# Designing a minibinder for a DnaJ sheet edge and helix

The surface covered by this binder comprised the edge of a β-sheet, part of the sheet's face and a long neighbouring helix. It belongs to a protein annotated as the molecular chaperone DnaJ from the Telluria group, and the sequence may represent a single domain. Nothing here was measured: every structure and every effect on binding is a prediction.

Target sequence: MKRFAIPLAAALTLAGAAHAQAQSADAPRPLGYTRVADALSALQKAPDAKVTHPDGWTVITVPKPELAVWSFVPKEHDAYPAVVRRLIRKTDKGTFVEMKVLCEAKQEPCRKLALQFQQMTAQMQQALAR

Starting binder, 63 residues: MSEEEEEEEIEEEEENTESGVTYFFYFRTRIESGLSEEALAEILESSLTFSEFLKALRKALKQ

A model of the two together, with the target as the first chain:
């Protein structure tokens, strides 16, 4: 099989190409998965993971090494299959919520999902700053 | 003002595979909170829809 991603971007994920990948807390944490089903299967089996099913979603919280909450959309969702990871990154420049989405649906539902979570994350930031 | 850390725009990438196209999105924002990781996790776990998000916010603000 072809090495995928290779040529460029990929290489490492697009940015990975920059030596900076190795640099520091500023680099985004890779998701570690390219398929939603693989992420779901692996995370449900993780020994320290907390798995819940609110409103048909599967939500998996992995507390270490950095707190991550993985939210898998239910089958009925227009962006199914998809997962949103929100990761708490504590750095020397502050604490960040770092969001990544992996979505295998059509582009518009995937974009809508990502924007909804972006909006909720930004509103969370504003509410907590008060 | 337009500091690097203001990533207000979400980043999108796509990857072609045999089974279709996969989309990746990235966004990061700074939070200033003294909440414990447990409290942050609870908020994130509850923030799946706008309705649950509002409930989680109200709960957090009462504390």
């Amino acid at each position: 099989m072809k090495r995928f991603a290779i040529p460029l971007a990929a290489a490492l994920t697009l940015a990975g190409a920059a030596h900076a990948q190795a640099q520091s807390a500023d680099a985004p944490r890779p998701l570690g998965y390219t398929r939603v089903a693989d992420a779901l299967s692996a995370l449900q089996k993780a020994p320290d993971a907390k798995v819940t099913h609110p409103d048909g979603w599967t939500v998996i919280t992995v507390p270490k090494p950095e707190l991550a909450v993985w939210s898998f959309v239910p089958k009925e969702h227009d962006a199914y299959p998809a997962v949103v990871r929100r990761l708490i990154r504590k750095t020397d420049k502050g604490t960040f919520v770092e969001m990544k989405v992996l979505c295998e649906a059509k582009q518009e539902p995937c974009r809508k999902l990502a924007l909804q979570f972006q909006q909720m994350t930004a509103q969370m930031q504003q509410a907590l700053a008060r | 003002m337009s500091e690097e850390e203001e990533e207000e725009e979400i980043e999108e990438e796509e990857e072609n595979t045999e089974s279709g196209v996969t989309y990746f999105f990235y966004f990061r924002t700074r939070i200033e909170s003294g909440l414990s990781e447990e409290a942050l996790a609870e908020i994130l776990e509850s923030s799946l829809t706008f309705s649950e998000f509002l409930k989680a916010l109200r709960k957090a603000l009462k504390q």

The binder's second strand paired with the target's sheet edge, its first helix lay across the sheet's face, and its second helix met the target's long helix. Each round introduced mutations into the template, meaning the best binder found up to that point.

## The paired strand and its flanks

Round 1 combined E8R+F25L+E45D+L61R. In the binder's strand, Phe25 lay against target Val101, Cys110, Arg111 and Ala114, while Glu45 in the first helix formed a salt bridge with target Lys50. Glu8 and Leu61 were peripheral. Against the template, the variant lost on predicted affinity. Leu25 kept its backbone hydrogen bond, but its side chain reached only target Ala114, and the shorter Asp45 lost the salt bridge. Either change could have outweighed the new hydrogen bonds from Arg61 to the target backbone.

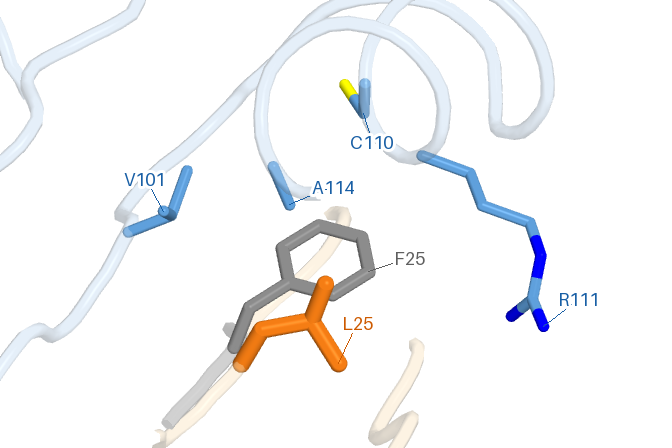
F25L is shown with the old side chain in gray, the new one in orange, and target Val101, Cys110, Arg111 and Ala114 in blue. Here and below, any dashes link polar atoms that lie close in one sampled model; the text follows the consensus of the predictions, so the two can differ.

Round 2 introduced E12K+T29V+I43L+F50Y. Binder Glu12 formed a salt bridge with target Arg111, Thr29 bonded to the backbone of target Val97, Ile43 touched target Met124, and Phe50 grazed the long helix. Relative to the template, the variant was predicted to bind about the same and was not retained. Lys12 gave up the salt bridge, while Val29 met target Gln125 and Tyr50 hydrogen-bonded to target Gln123. The bridge was apparently dispensable, or the gains offset its loss.

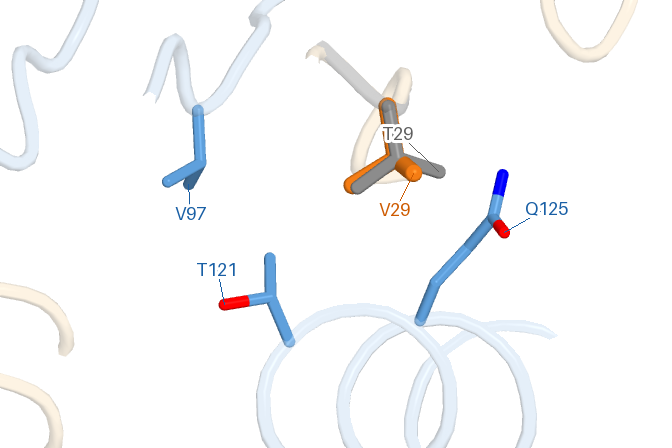
T29V is shown with target Val97, Thr121 and Gln125.

Round 3 tested L57V in the second helix, where the leucine touched target Ala127. Once mutated, the binder was expected to grip about as tightly as the template, which stayed in place. The shorter valine only brushed that alanine, suggesting that the contact contributed little at this stage.

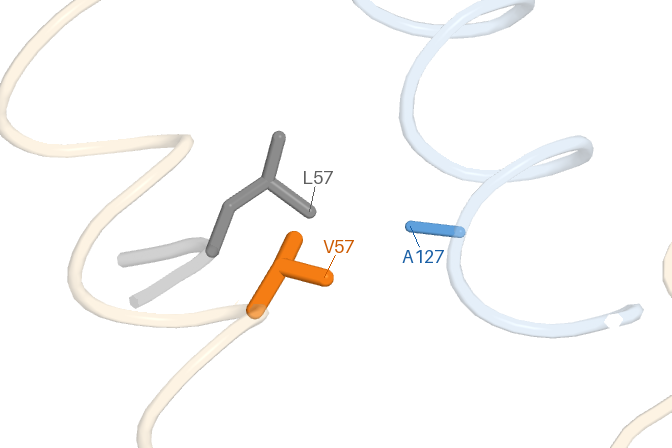
L57V is shown beside target Ala127.

Round 4 made S19Y+F24S+E32K. Ser19, in a binder loop, hydrogen-bonded to target Arg35, Phe24 rested against target Leu102, and Glu32 skimmed the end of the long helix. The modelled interface was plausibly more stable, and this variant became the template. Tyr19 now lay against target Arg35, and binder Tyr23 gained a contact with target Lys106, while Ser24 and Lys32 made little contact. An aromatic ring can pair favourably with arginine, although no single mutation could be credited.

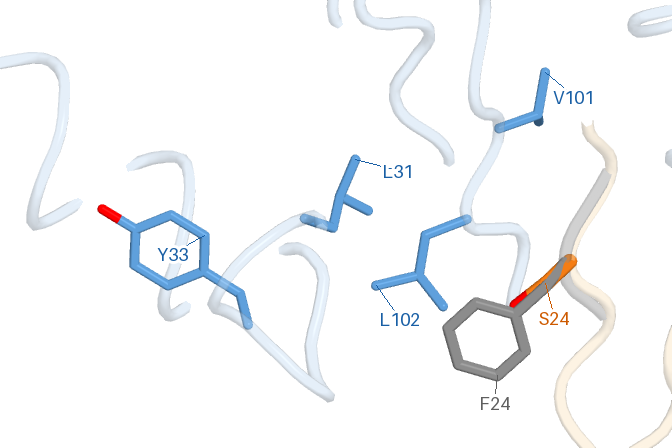
F24S is shown with target Leu31, Tyr33, Val101 and Leu102.

Round 5 combined F25D+A41F+L44D. Binder Phe25 sat between the target's sheet edge and helix. In the first helix, Ala41 touched target Leu67, and Leu44 nestled among target Val69, Arg86, Ile88 and Met124. Per the model, these mutations probably impaired recognition severely. The complex could not be modelled reliably, so no new contacts could be assigned. Placing carboxylates at largely hydrophobic sites was a likely cause, because burying a charge strips away its water.

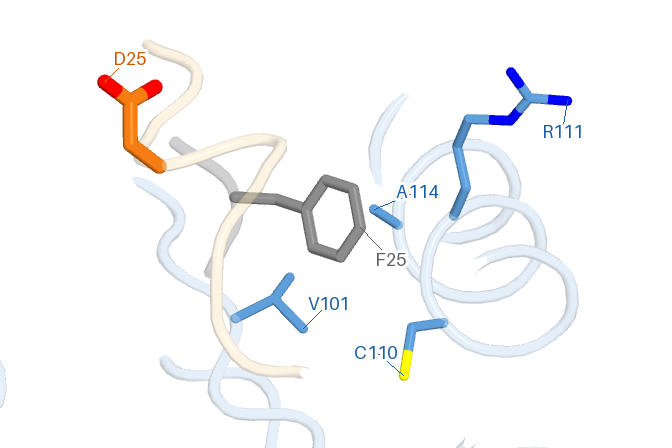
F25D is shown with target Val101, Cys110, Arg111 and Ala114.

Round 6 introduced Y23F+I31V+L57F. Binder Tyr23 paired with target Cys103 and touched target Lys106, Gln107 and Cys110. Just beyond the strand, Ile31 contacted target Thr95, Val97 and Gln125, while Leu57 made only a glancing contact. There was reason to expect weaker binding. Phe23 preserved the tyrosine's contacts, Val31 exchanged target Gln125 for Phe96, and Phe57 found no lasting partner. Binder Leu44 also lost target Ile88, hinting at a shift of the helices.

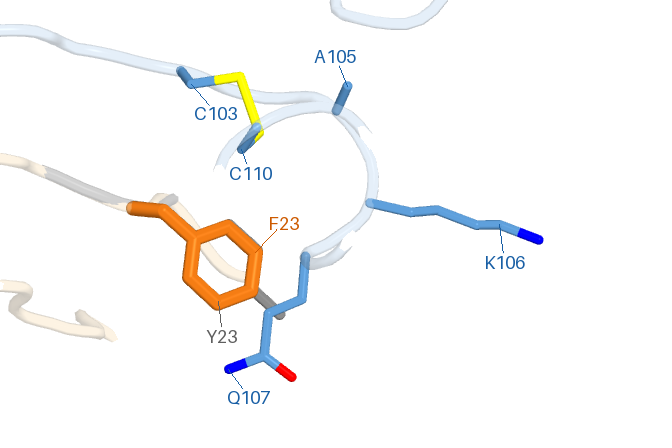
Y23F is shown with target Cys103, Lys106, Gln107 and Cys110.

Round 7 made E8L+R28L+E45D+L57Y. Binder Glu8 made a backbone hydrogen bond with target Gln118, and Arg28 lay against target Phe96 and Glu98. Glu45 engaged target Lys50, Thr61 and Val69, and Leu57 remained marginal. Against the template, the variant lost on computed affinity. Leu8 disengaged, Leu28 kept the arginine's neighbours, and Tyr57 reached target Leu128. Asp45 lost target Val69 but this time kept the salt bridge, so a broken bridge could not explain both rounds containing E45D.

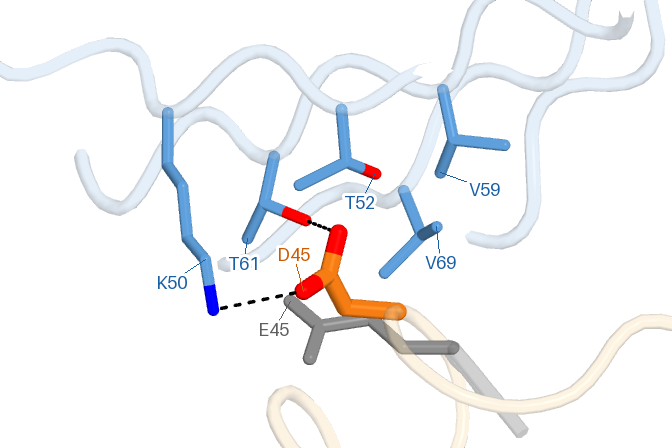
E45D is shown with target Lys50, Thr52, Val59, Thr61 and Val69.

Round 8 combined E8R+T22N+I43T+F50M. Binder Glu8 bonded to target Gln118, Thr22 skimmed the sheet edge, and Ile43 and Phe50 touched target Met124 and Met120, respectively. Relative to the template, the variant was predicted to bind about the same and was set aside. Arg8, Thr43 and Met50 preserved those contacts, Met50 added target Gln119, and Asn22 hydrogen-bonded to the backbone of target Thr34. These positions seemed to tolerate varied chemistry.

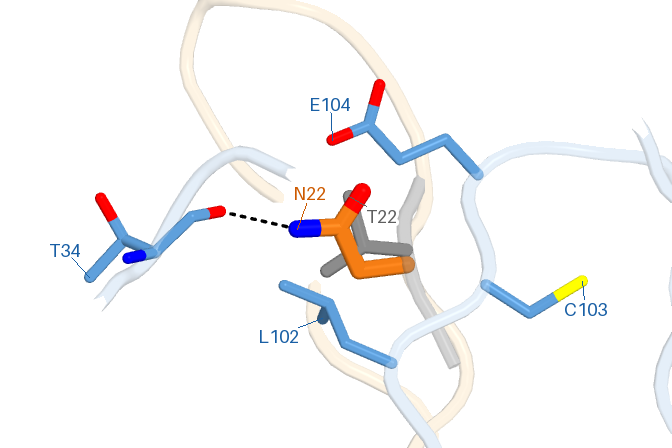
T22N is shown with target Thr34, Leu102, Cys103 and Glu104.

## The second helix and the neighbouring strand

Round 9 tested F53L in the second helix, where the ring lay against target Met120 and Gln123. With this mutation, the binder was predicted to grip far more tightly, and it became the template. Leu53 kept the same partners, but other contacts appeared: binder Leu40 reached target Met124, Glu37 reached target Ile88, and Ser33 reached target Leu128. The smaller side chain may have let the binder's helices settle more closely against the target.

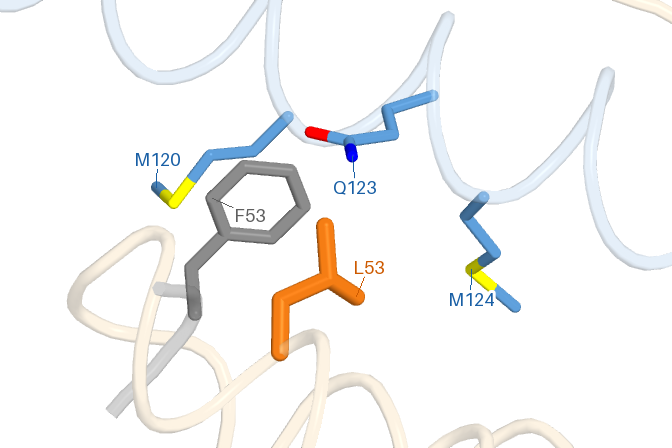
F53L is shown with target Met120, Gln123 and Met124.

Round 10 tested V21I at the start of the paired strand, where the valine only grazed target Glu104. The modelled interface was plausibly as stable as before, and the template was unchanged. Ile21 made the same slight contact, so its extra methylene probably had nothing to fill.

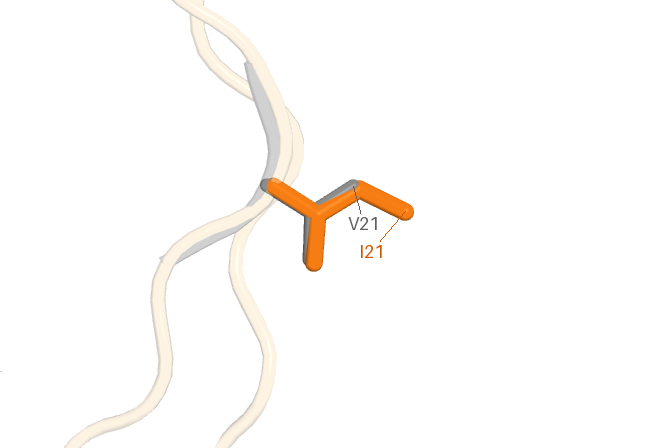
V21I is shown with no target residue close enough to draw.

Round 11 tested L53Y, replacing the leucine that touched target Met120 and Gln123. Per the model, this probably impaired recognition greatly. Tyr53 hydrogen-bonded to the backbone of target Gln123 and Met124 but left Met120, and the contacts gained by binder Leu40 and Glu37 in round 9 disappeared. As with phenylalanine, a ring here seemed to obstruct close packing, a cost that the new hydrogen bonds did not repay.

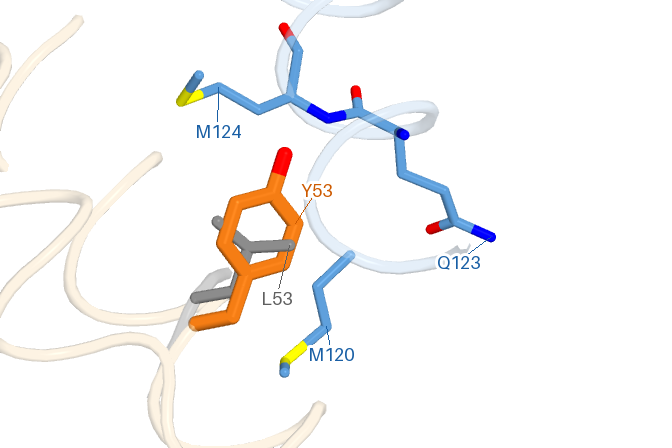
L53Y is shown with target Met120, Gln123 and Met124.

Round 12 introduced E9Q+A41L+F50V. Binder Glu9 brushed target Gln118, Ala41 touched target Leu67, and Phe50 lay against target Gln119 and Met120. There was reason to expect weaker binding. Gln9 and Val50 kept their partners, while Leu41 added target Thr61 and Val69. However, binder Leu35, Glu37 and Glu45 each lost contact with a nonpolar target side chain. The extra bulk at position 41 may have displaced the first helix, though it was not tested alone.

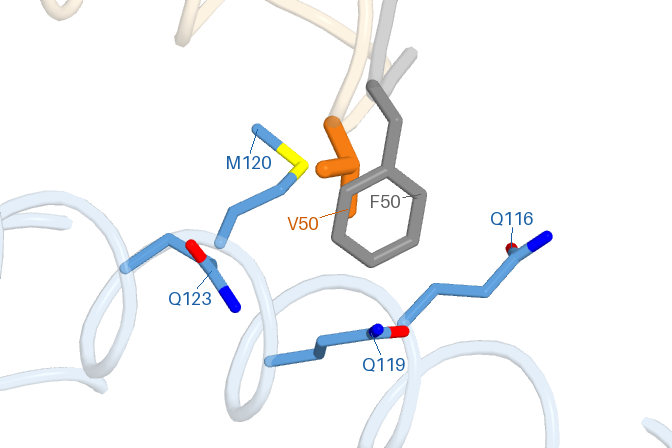
F50V is shown with target Gln116, Gln119, Met120 and Gln123.

Round 13 tested F25I, removing the ring that spanned target Val101, Cys110, Arg111 and Ala114. Against the template, the variant lost on predicted affinity. Ile25 retained the strand pairing but no longer reached target Cys110 or Arg111. As in round 1, binder Ile10 and Glu12 also lost contacts with the long helix. The ring probably both filled this site and supported the adjacent binder segment.

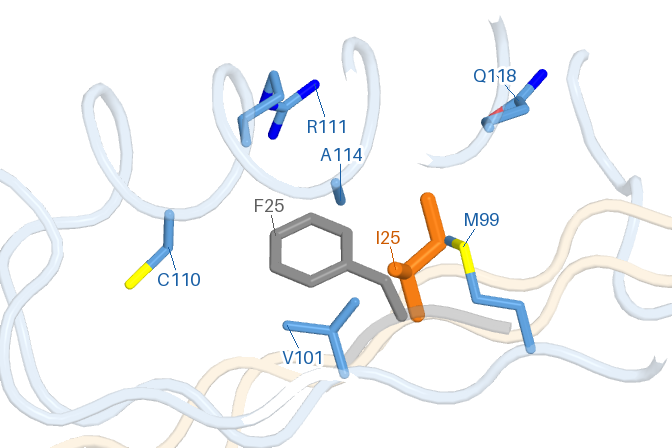
F25I is shown with target Met99, Val101, Cys110, Arg111, Ala114 and Gln118.

## The first helix and the connecting loop

Round 14 combined E7K+T22V+E37L+S47A. Binder Glu7 had no lasting target contact, Thr22 skimmed the sheet edge, and Glu37 touched target Ile88 and Lys90. Ser47, in the loop between the helices, hydrogen-bonded to target Arg86 through both backbone and side chain. Relative to the template, the variant was predicted to bind better, and it was carried forward. Val22 lay against target Leu102 and Glu104, Leu37 kept target Lys90, Ala47 kept the backbone bond, and Lys7 remained free. Added nonpolar surface may have helped, but the contacts did not single out a cause.

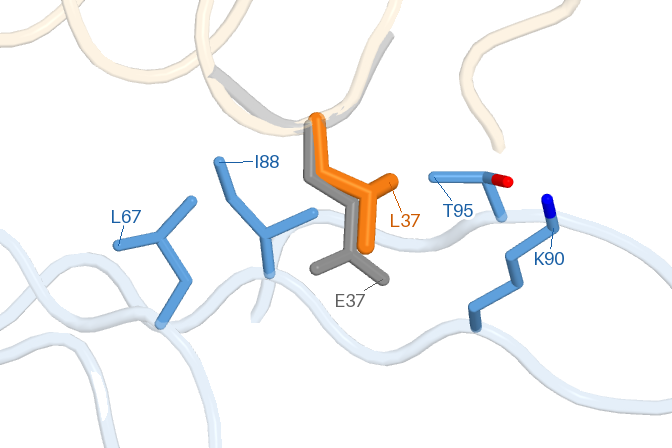
E37L is shown with target Leu67, Ile88, Lys90 and Thr95.

Round 15 tested A47D, at the alanine whose backbone bonded to target Arg86. Once mutated, the binder was expected to grip far more loosely. Asp47 formed a salt bridge with that arginine and touched target Met120, but the backbone bond disappeared. Binder Leu40, Glu45 and Leu48 also lost target Met124, Val59 and Pro54, respectively. Accommodating the carboxylate apparently disturbed the surrounding packing more than the charge pair was worth.

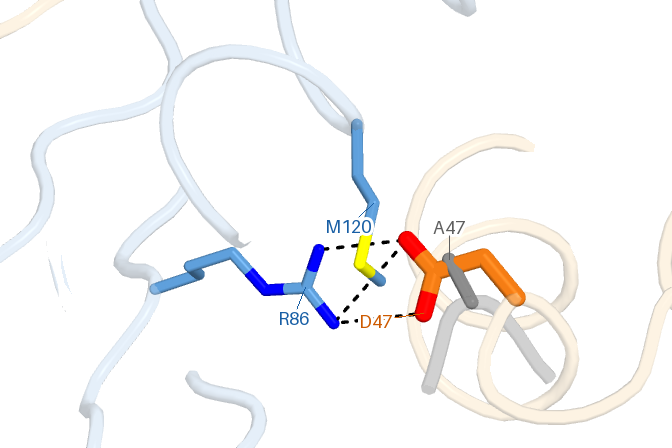
A47D is shown with target Arg86 and Met120.

## Contacts along the target's long helix

Round 16 introduced Y23N+F27I+T29N, all in the paired strand. Binder Tyr23 covered target Lys106, Gln107 and Cys110, Phe27 touched target Met99, Gln118 and Thr121, and Thr29 paired with target Val97. The modelled interface was plausibly less stable. The backbone pairing survived, and Asn29 gained a hydrogen bond to target Gln125. However, Asn23 covered only target Cys110, and Ile27 lost target Thr121, suggesting that the strand also relied on large side chains reaching the helix.

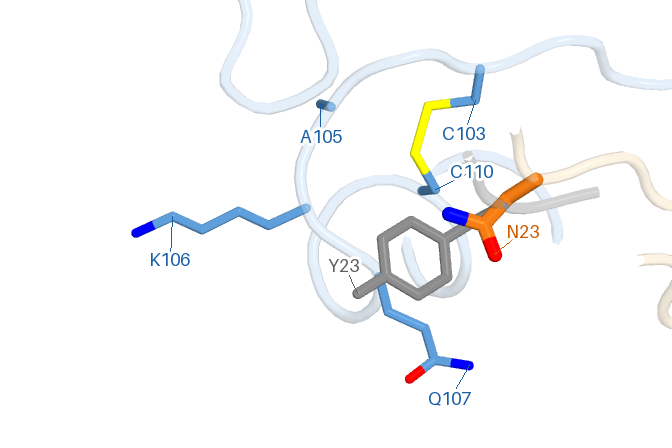
Y23N is shown with target Cys103, Lys106, Gln107 and Cys110.

Round 17 made Y19D+A47S+L53F. Binder Tyr19 lay against target Arg35, Ala47 bonded to target Arg86, and Leu53 touched target Met120 and Gln123. Per the model, recognition was probably much impaired. Asp19 and Ser47 scarcely engaged the target. Phe53 added target Met124, but binder Leu40 lost it, and Ser33 and Leu57 lost target Leu128. This fitted the earlier behaviour of rings at position 53, although the other mutations may have contributed.

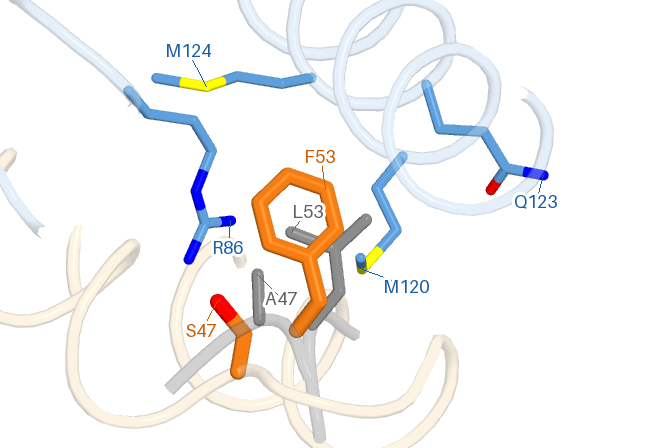
L53F+A47S is shown with target Arg86, Met120, Gln123 and Met124.

Round 18 tested L57Y alone. In this template, the leucine touched target Met124, Ala127 and Leu128. There was reason to expect much weaker binding. Tyr57 retained only target Leu128, binder Leu40 lost target Met124, and Ala47 lost its backbone bond. Valine had been tolerated on the starting design, whereas every variant with a ring here fared worse, which pointed to a limit on bulk.

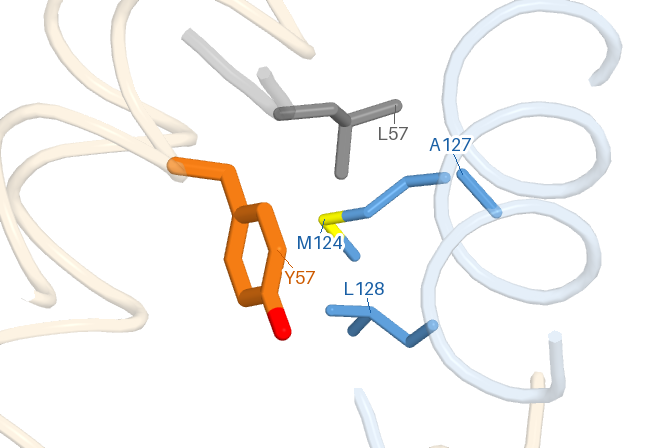
L57Y is shown with target Met124, Ala127 and Leu128.

Round 19 combined F25Q+T29D+L48I+F50N. Binder Phe25 and Thr29 paired with target Val101 and Val97, Leu48 touched target Pro54, Trp57 and Val59, and Phe50 covered target Gln119, Met120 and Gln123. Against the template, the variant lost heavily on predicted affinity. Gln25 and Asp29 both lost their backbone pairing, and Gln25 turned toward target Met99 and Gln118. Ile48 lost target Val59, and Asn50 made only faint contact. Partial separation of the strands was a likely cause, compounded by poorer packing.

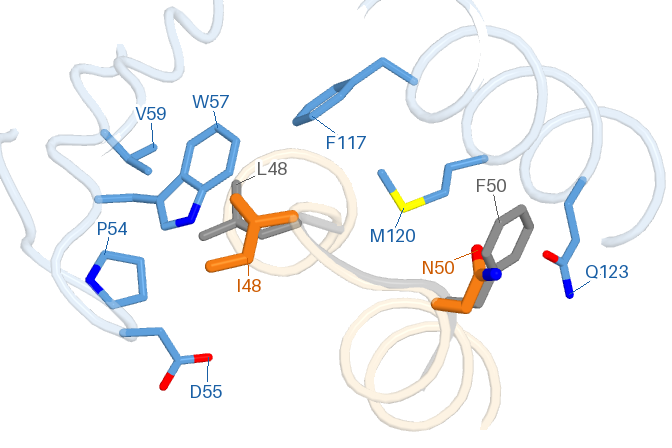
L48I+F50N is shown with target Pro54, Trp57, Val59, Phe117, Met120 and Gln123.

## The assembled interface

The best design overall came from round 14 and carried E7K+S19Y+T22V+F24S+E32K+E37L+S47A+F53L. Its interface was modelled with confidence, and it was predicted to bind far better than the starting design.

Final sequence: MSEEEEKEEIEEEEENTEYGVVYSFYFRTRIKSGLSLEALAEILESALTFSELLKALRKALKQ

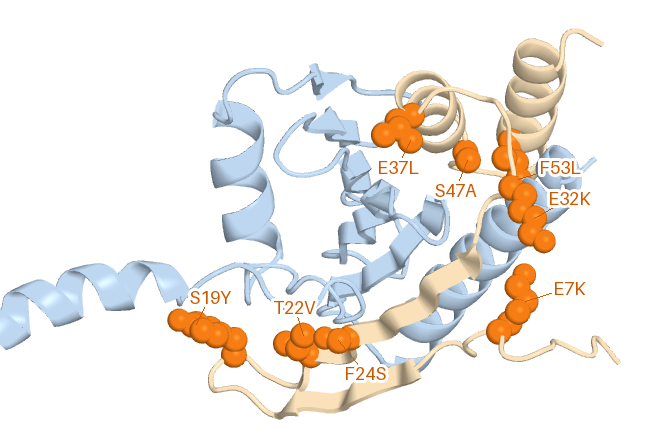
The whole complex is shown with the target in pale blue, the binder in pale orange, and side chains that differ from the start as orange spheres.

## What this target wants from a binder

The predictions favoured a strand whose positions 23, 25, 27 and 29, followed by 31, paired with the target backbone from Cys103 to Thr95. Phenylalanine at binder position 25 had direct support from a single mutation. Rings at 23 and 27, and tyrosine at 19 against target Arg35, had support only from combined mutations.

Around target Met120, Met124 and Leu128, the predictions favoured aliphatic side chains, especially leucine at binder position 53, with leucines at 40 and 57 completing the cluster. On the sheet's face, the preferred design kept Leu44, Leu48, a small Ala41 and Glu45 paired with target Lys50. Its Ala47 preserved a backbone bond to target Arg86.

The models argued against rings at binder positions 53 and 57, aspartate at 47 and smaller side chains at 25. Less directly, they disfavoured charges at 25 and 44. Positions 21 and 43 appeared permissive. Across the series, a new hydrogen bond or salt bridge did little for predicted binding when it came at the expense of strand pairing or close nonpolar packing.